Interviewer: The site on this target, an ABM domain-containing protein from Actinomycetes, poses a mixed chemical problem: greasy patches lie among several arginines, with a few acidic and polar groups nearby. A binder must cover the grease without stranding charge. Here are the two chains.
Target sequence: MAPITTIVHFQVPAENVERFLDFWKASFLHVMTVQPGLIGGTIHRGIDEDGPHQFINVARWESARALQDGLRATGRALHHEGVEVAQVFRELGVTVSQDDYTEEVHYSPASDPSLVGA
Starting binder, the first template: NLLGIDLKNASFGPTEFFFIQPELLDYIRRNAGDPEAVREGEEELEELERAQEESLREFERRRRQ

In silico complex, binder last:
């Protein structure tokens, strides 16, 4: 099964950037990091403060099924903990969207023999 | 349906897991004293999960071809 890369885009009002990041770290991280089939991920902060997205989360999952199961389990866990994500995002003015990708071409520095089957 | 959304065409993405699923779970919680409302909400969750499974199977079928 092919890995899936998810890219979640967050538009966050400037006054709420740190509150959003604190909320994301407190609410999503501990649940997502224990999901079966998560290969890994990084949340990135935009360099341009006036850019279209203040954060993106880039995560790789072992398969489309792993992604679906992981998101479903994350949502159920947050609900069980009483975390109302949609309400918090509304209160912080956060807009979210997601695009999912398969891996087409992998590349790395030519001097790394570990990527050439070593 | 309870949210006015065609759940049979649901896919795997943030809308389904961060907005639709929580709304259905919240509906069930708010109506815990009404067995018919709970059953209705649970049926809608099952419909969502069936649609997501179908979307996953279609995605995997097309990738193999």
């Amino acid at each position: 099964m092919a890995p899936i890369t998810t890219i979640v885009h967050f538009q966050v009002p400037a006054e709420n950037v740190e509150r959003f990041l604190d909320f994301w770290k407190a609410s999503f991280l501990h649940v997502m990091t224990v999901q079966p089939g998560l290969i890994g991920g990084t949340i990135h902060r935009g360099i341009d403060e006036d850019g279209p997205h203040q954060f993106i989360n880039v995560a790789r999952w072992e398969s489309a099924r792993a992604l679906q199961d992981g998101l479903r389990a994350t949502g159920r866990a947050l609900h069980h903990e009483g975390v109302e994500v949609a309400q918090v995002f509304r209160e912080l003015g956060v807009t979210v969207s997601q695009d999912d990708y398969t891996e087409e071409v992998h590349y790395s520095p030519a001097s790394d023999p570990s990527l050439v089957g070593a | 349906n309870l949210l006015g959304i065609d759940l049979k065409n649901a896919s795997f993405g943030p809308t389904e897991f961060f907005f639709i699923q929580p709304e259905l779970l919240d509906y069930i919680r708010r109506n815990a004293g009404d067995p018919e409302a709970v059953r209705e909400g649970e049926e809608e969750l099952e419909e969502l999960e069936r649609a997501q499974e179908e979307s996953l199977r279609e995605f995997e079928r097309r990738r193999r071809q």

Designer: One caution: structures and outcomes alike are computed, resting on a prediction model's judgement of the interface, and no experiment has confirmed them. The binder is a 65-residue minibinder with two helices that matter here. At the start, the model cannot place it on the target with confidence, so its contacts are unknown.

Interviewer: The first step pairs proline 14 to valine with leucine 25 to tyrosine, both in the first helix. Is binding better or worse?

Designer: Neither old residue has a dependable contact to report. Predicted binding is unchanged, so the template stays. The variant has no trustworthy placement either, so the contacts explain nothing.

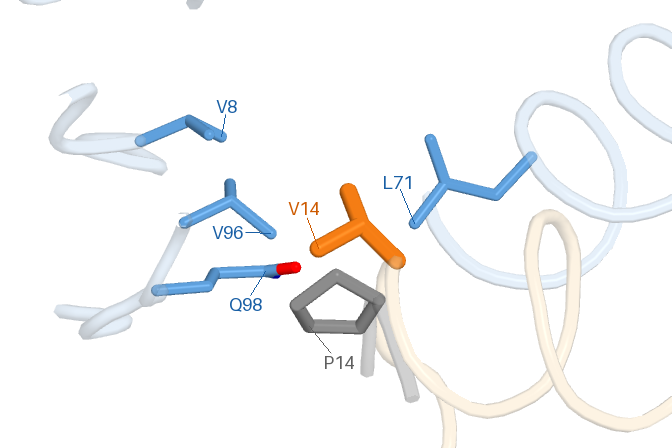
Proline 14 to valine, old side chain gray and new one orange, with the target's Val8, Leu71, Val96 and Gln98 in blue. The close-ups each come from a single predicted structure, whose polar contacts are dashed; the text counts only contacts that most of the models share.

Interviewer: Next, aspartate 26 to glutamate in helix one, with glutamate 53 to glycine in helix two. Does this pair improve affinity for the target?

Designer: The old contacts are again unresolved. No, predicted affinity drops, and the template stays. The new pose is just as uncertain. Glycine tends to loosen helices, which may contribute, but the two substitutions can't be separated.

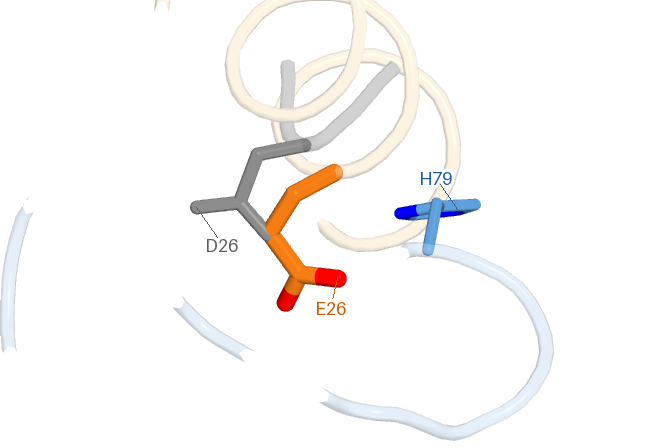
Aspartate 26 to glutamate, with the target's His79 nearby.

Interviewer: Leucine 45 to proline and leucine 56 to alanine, both in the second helix. Is this variant worth synthesizing for tighter binding?

Designer: Neither leucine has a reliable contact beforehand. Probably not: the prediction is weaker binding, and the template is kept. The variant can't be placed confidently. Proline commonly disrupts a helix and alanine removes greasy bulk, so either could be responsible.

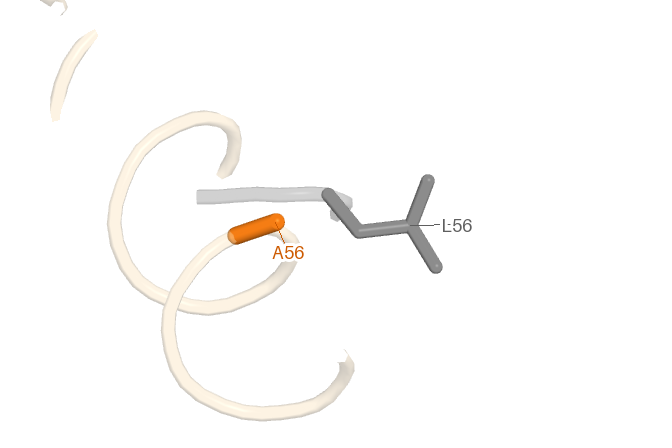
Leucine 56 to alanine, with the old binder laid onto the new pose and no target residue close enough to draw.

Interviewer: Glutamate 49 to phenylalanine, also in helix two. What affinity change do you expect?

Designer: Glu49's partners aren't established at this point. None to speak of is predicted, so the template stands. Phe49 has no dependable contacts either, and the model gives no reason for the tie.

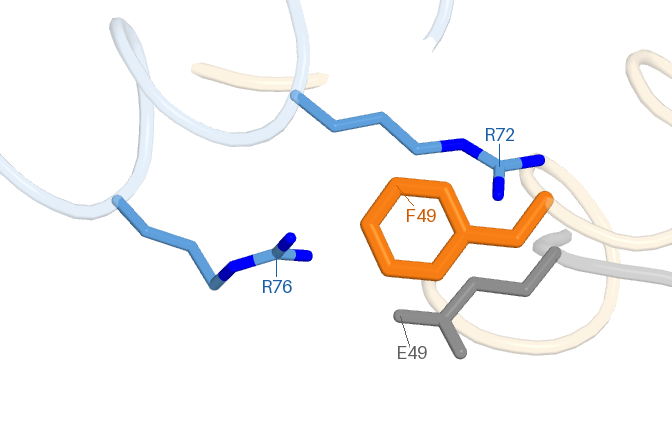
Glutamate 49 to phenylalanine, with the target's Arg72 and Arg76.

Interviewer: Then phenylalanine 12 to tyrosine, in the loop before helix one, plus glutamine 52 to arginine in helix two. Better or worse?

Designer: No old contacts can be trusted here. Worse, by prediction, and the template remains. The new pose is also unreliable. Arg52 adds positive charge to a binder facing several arginines, a possible handicap, but Tyr12 arrives with it.

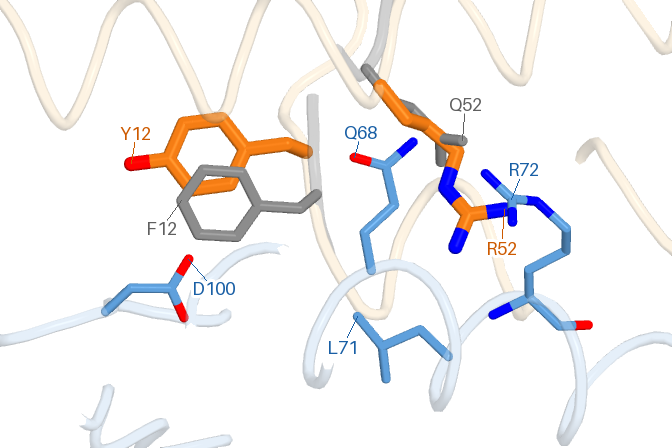
Phenylalanine 12 to tyrosine and glutamine 52 to arginine, with the old binder laid onto the new pose near the target's Gln68, Leu71, Arg72 and Asp100.

Interviewer: Now leucine 25 to tyrosine by itself, leaving Pro14 in place. Does affinity improve?

Designer: Leu25 has no confident contact in the template. Yes, predicted affinity improves, and this variant becomes the new template. The binder now has a believable pose, with Tyr25 lying against the target's Gly75, Arg76 and His79. A broad aromatic ring probably covers that surface better than leucine. The same substitution gained nothing alongside Val14, which hints that losing Pro14 has a cost.

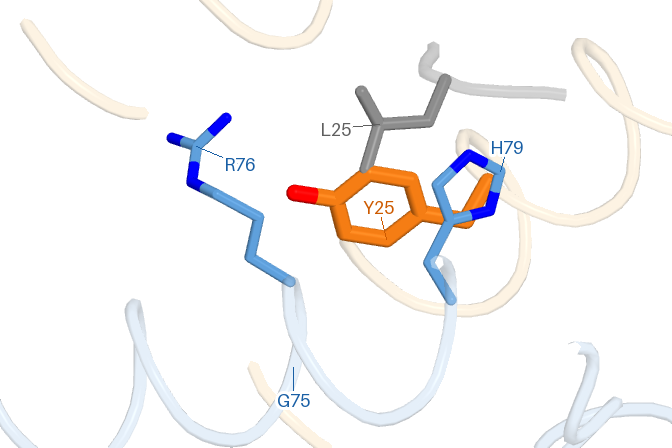
Leucine 25 to tyrosine, with the target's Gly75, Arg76 and His79.

Interviewer: The same position again: tyrosine 25 to methionine. Is it worth synthesizing if I want tighter binding?

Designer: Tyr25 starts out covering Gly75, Arg76 and His79. No, it is predicted to bind worse, and the tyrosine template is kept. With Met25 the confident placement disappears. Methionine is greasy but not aromatic, so the ring itself seems to matter.

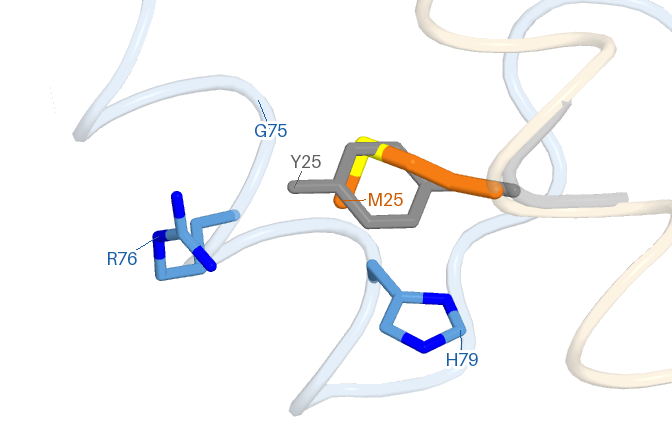
Tyrosine 25 to methionine, with the variant laid onto the earlier design's pose beside the target's Gly75, Arg76 and His79.

Interviewer: Phenylalanine 59 to tyrosine and glutamate 60 to aspartate, near the end of helix two. What change do you expect?

Designer: Phe59 touches the target's Ile4 and Ala64, while Glu60 rests on Met1. The expected change is nil, so the template stays. Tyr59 keeps Ala64 but loses Ile4, and Asp60 keeps Met1. Elsewhere, Ile28 reaches His79 as Arg29 gives up its hydrogen bond there. These small trades may simply cancel.

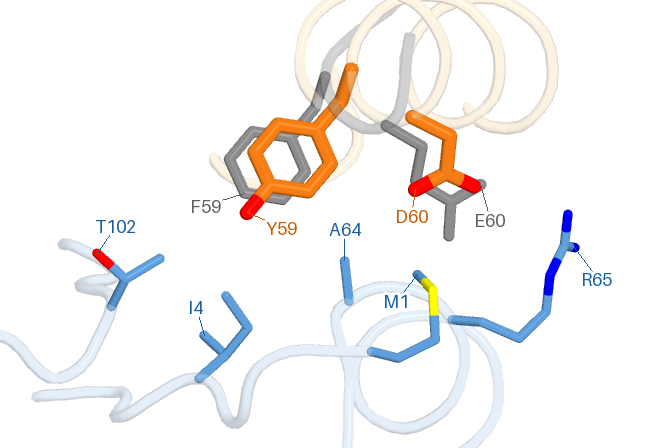
Phenylalanine 59 to tyrosine and glutamate 60 to aspartate, with the target's Met1, Ile4, Ala64, Arg65 and Thr102.

Interviewer: Arginine 30 to glutamine, with glutamine 52 to arginine returning. Is binding better or worse?

Designer: Arg30 has no steady partner, and Gln52 only grazes the target's Gln68 and Arg72. Worse, the model predicts, and the template is retained. Arg52 does form a salt bridge with Asp100, and Gln30 lightly meets Glu84. Thr15 gains Ser97, but Phe12 loses Ala64, Phe17 loses Thr74 and Phe18 loses Phe28. The new salt bridge probably doesn't repay that lost greasy contact.

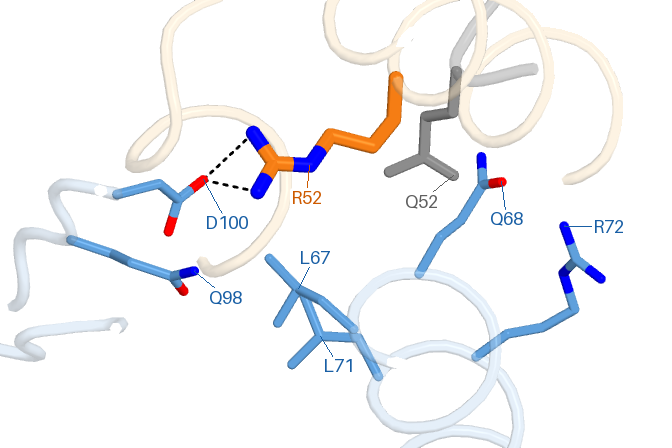
Glutamine 52 to arginine, with the target's Leu67, Gln68, Leu71, Arg72, Gln98 and Asp100.

Interviewer: Glutamate 23 to aspartate in helix one keeps the charge and shortens the side chain. Does it improve affinity?

Designer: Glu23 lies against the target's Ala86 and pairs with Arg90. No, predicted affinity falls, and the template stays. Asp23 keeps the salt bridge but not Ala86. Phe18 also loses Phe10 and Phe89, and Pro22 loses Ala86. The shorter acid likely keeps the charge but fills less space.

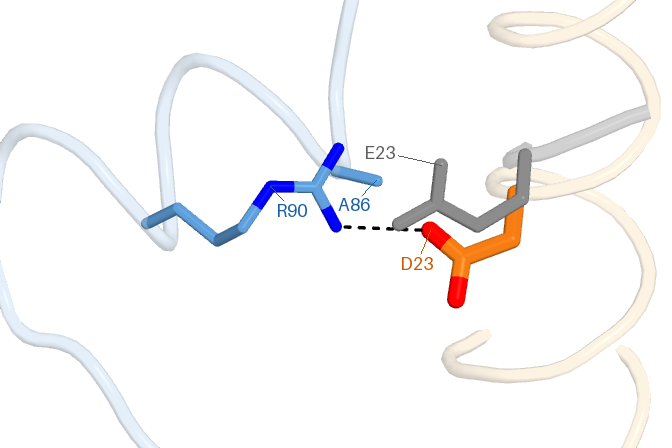
Glutamate 23 to aspartate, with the target's Ala86 and Arg90.

Interviewer: Phenylalanine 19 to methionine and proline 22 to alanine, together in helix one. Is that worth synthesizing?

Designer: Phe19 sits against the target's Val96, and Pro22 against Val85 and Ala86. Yes, likely: predicted binding is far stronger, and this pair enters the template. Met19 moves to Ala86 and Phe89, while Ala22 keeps only Ala86. Pro14 gains Leu67, Thr15 gains Gln98 and Phe18 gains Leu71, although Phe12 loses Ala64 and Phe17 loses Leu71 and Thr74. Less bulk may let the helix settle better, but the credit can't be divided between the two.

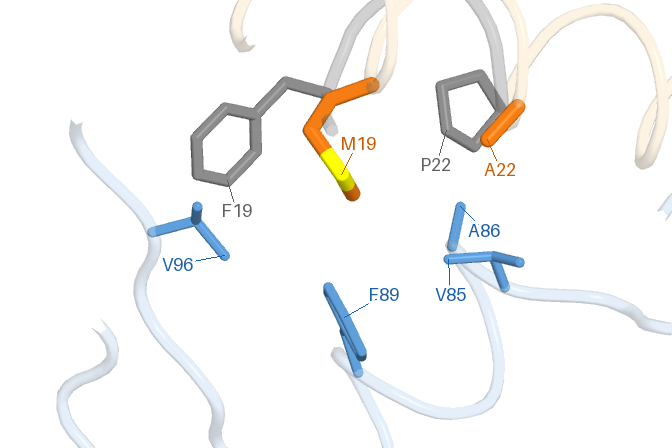
Proline 22 to alanine and phenylalanine 19 to methionine, with the target's Val85, Ala86, Phe89 and Val96.

Interviewer: Glutamine 21 to aspartate, in the same helix. What is the expected affinity change?

Designer: Gln21's side chain hydrogen-bonds to the backbone of the target's Arg72 and lies over Arg72 and Gly75. A large decrease is predicted, so the template keeps glutamine. Asp21 makes only slight contact with Arg76. Thr15 gains hydrogen bonds to Gln98 and Glu60 gains Met1, but Met19 loses Ala86 and Arg29 its bond to His79. Aspartate is probably too short to replace glutamine's contacts, despite its favorable charge near arginines.

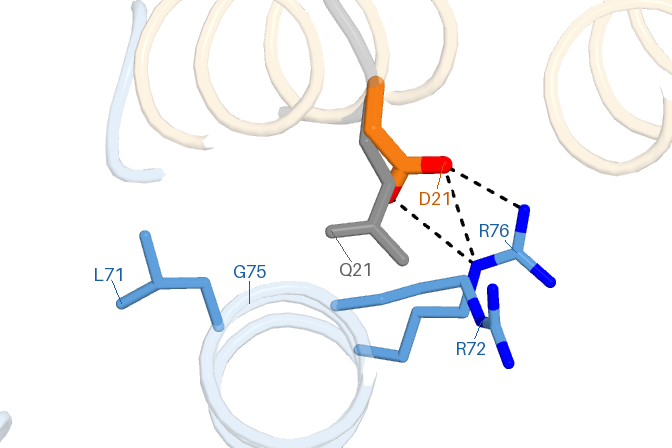
Glutamine 21 to aspartate, with the target's Leu71, Arg72, Gly75 and Arg76.

Interviewer: Phenylalanine 18 to tyrosine with tyrosine 25 to alanine. Better or worse?

Designer: Phe18 is buried among the target's Phe28, Leu71, Thr74, Gly75 and Val85; Tyr25 covers Gly75, Arg76 and His79. Far worse, by prediction, and the template is unchanged. The confident pose is gone, so neither new residue has a reliable contact. Losing the ring at 25 probably hurts, as with methionine; how much Tyr18 adds is unknown.

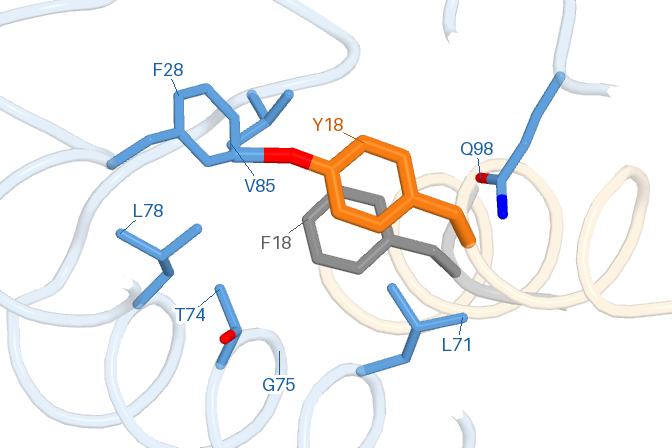
Phenylalanine 18 to tyrosine, with the target's Phe28, Leu71, Thr74, Gly75, Leu78, Val85 and Gln98.

Interviewer: Glutamate 16 to glutamine removes a charge from helix one. Does affinity improve?

Designer: Glu16 makes only marginal contact with the target's Gln98. No, predicted affinity holds steady, and the template stays. Gln16 has no lasting contact, while Thr15 hydrogen-bonds to Gln98 and Glu60 reaches Met1. Position 16 probably contributes little.

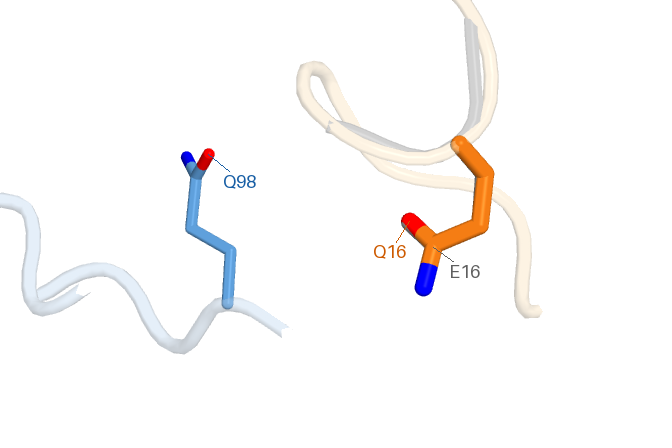
Glutamate 16 to glutamine, with the target's Gln98.

Interviewer: Arginine 30 to glutamine again, now with glutamate 49 to aspartate. Is this one worth making for tighter binding?

Designer: Arg30 has no steady partner; Glu49 contacts the target's Arg72 and forms a salt bridge with it. Probably not, since predicted binding looks unchanged, and the template stays. Gln30 hydrogen-bonds to Glu84, but Asp49 merely skims Arg72. Thr15 and Asp26 gain hydrogen bonds to Gln98 and to Ala86's backbone, while Met19 loses Ala86 and Phe59 loses Ile4. Gains and losses may offset each other.

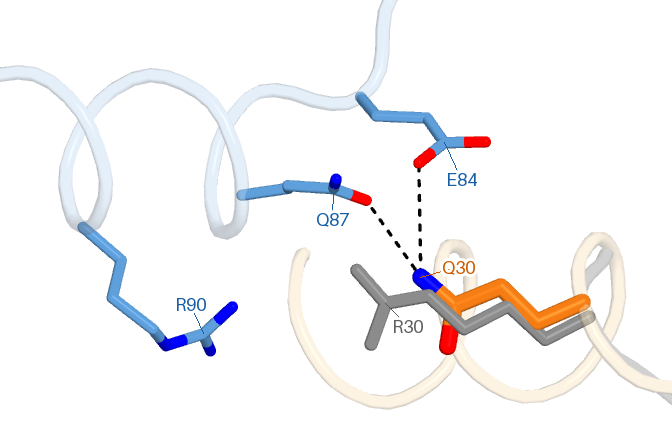
Arginine 30 to glutamine, with the target's Glu84, Gln87 and Arg90.

Interviewer: Finally, aspartate 26 to alanine. What affinity change is expected?

Designer: Asp26 hydrogen-bonds to the backbone of the target's Gln87, yet sits against Glu84, a like charge. Essentially none is predicted, so the template holds. Ala26 has only a faint contact with Glu84; Arg29 trades its bond to His79's backbone for contact with the side chain, Thr15 bonds to Gln98 and Glu60 meets Met1. Relief from the like charge may offset the lost hydrogen bond.

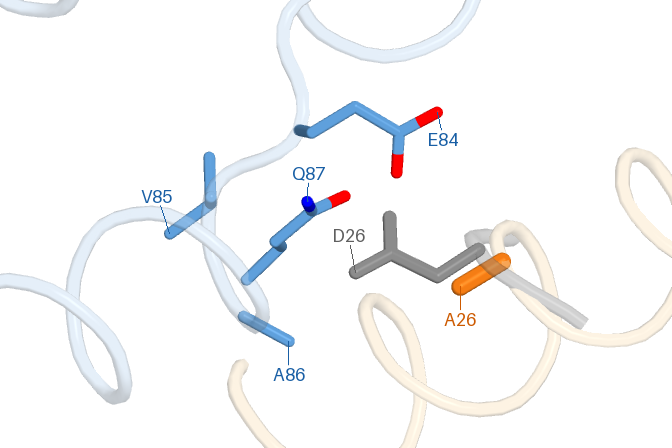
Aspartate 26 to alanine, with the target's Glu84, Val85, Ala86 and Gln87.

Interviewer: So which design finishes as the best?

Designer: The template carrying Tyr25, Met19 and Ala22. It is predicted to bind far better than the start, with a confident interface.
Final binder: NLLGIDLKNASFGPTEFFMIQAELYDYIRRNAGDPEAVREGEEELEELERAQEESLREFERRRRQ

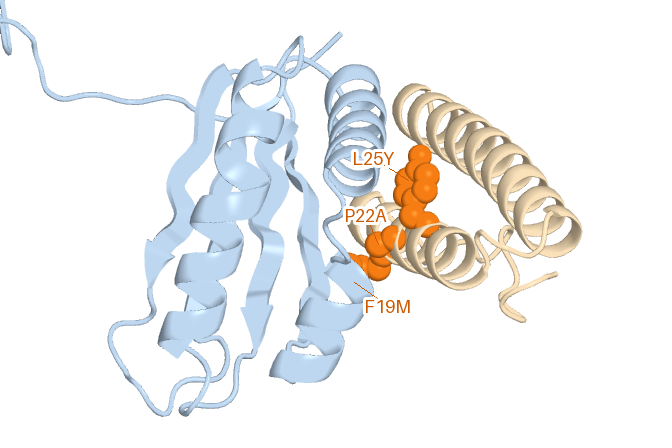
The whole final complex, target pale blue and binder pale orange, with the side chains that differ from the start as orange spheres.

Interviewer: What does this target want from a binder?

Designer: The predictions favor a first helix that does most of the work. Position 25 wants an aromatic ring over Gly75, Arg76 and His79; leucine and methionine both do worse there. Position 18 holds a phenylalanine in the greasy pocket, though tyrosine was tried only alongside the loss of Tyr25. Methionine at 19 and alanine at 22 are favored as a pair. Position 21 wants glutamine's reach to Arg72, and 23 wants glutamate, long enough to touch Ala86 while pairing with Arg90.

The second helix adds support: Glu49 and Glu53 pair with Arg72 and Arg65, and Leu56 and Phe59 cover Ala64. Positions 49 and 59 look tolerant, as do 16 and 26, at least for the changes tried. What to avoid is shortening the side chains at 21 and 23, or giving up the ring at 25. Be wary of arginine at 52, which fell short in both pairings, and of proline at 45 with alanine at 56, whose separate effects remain unknown.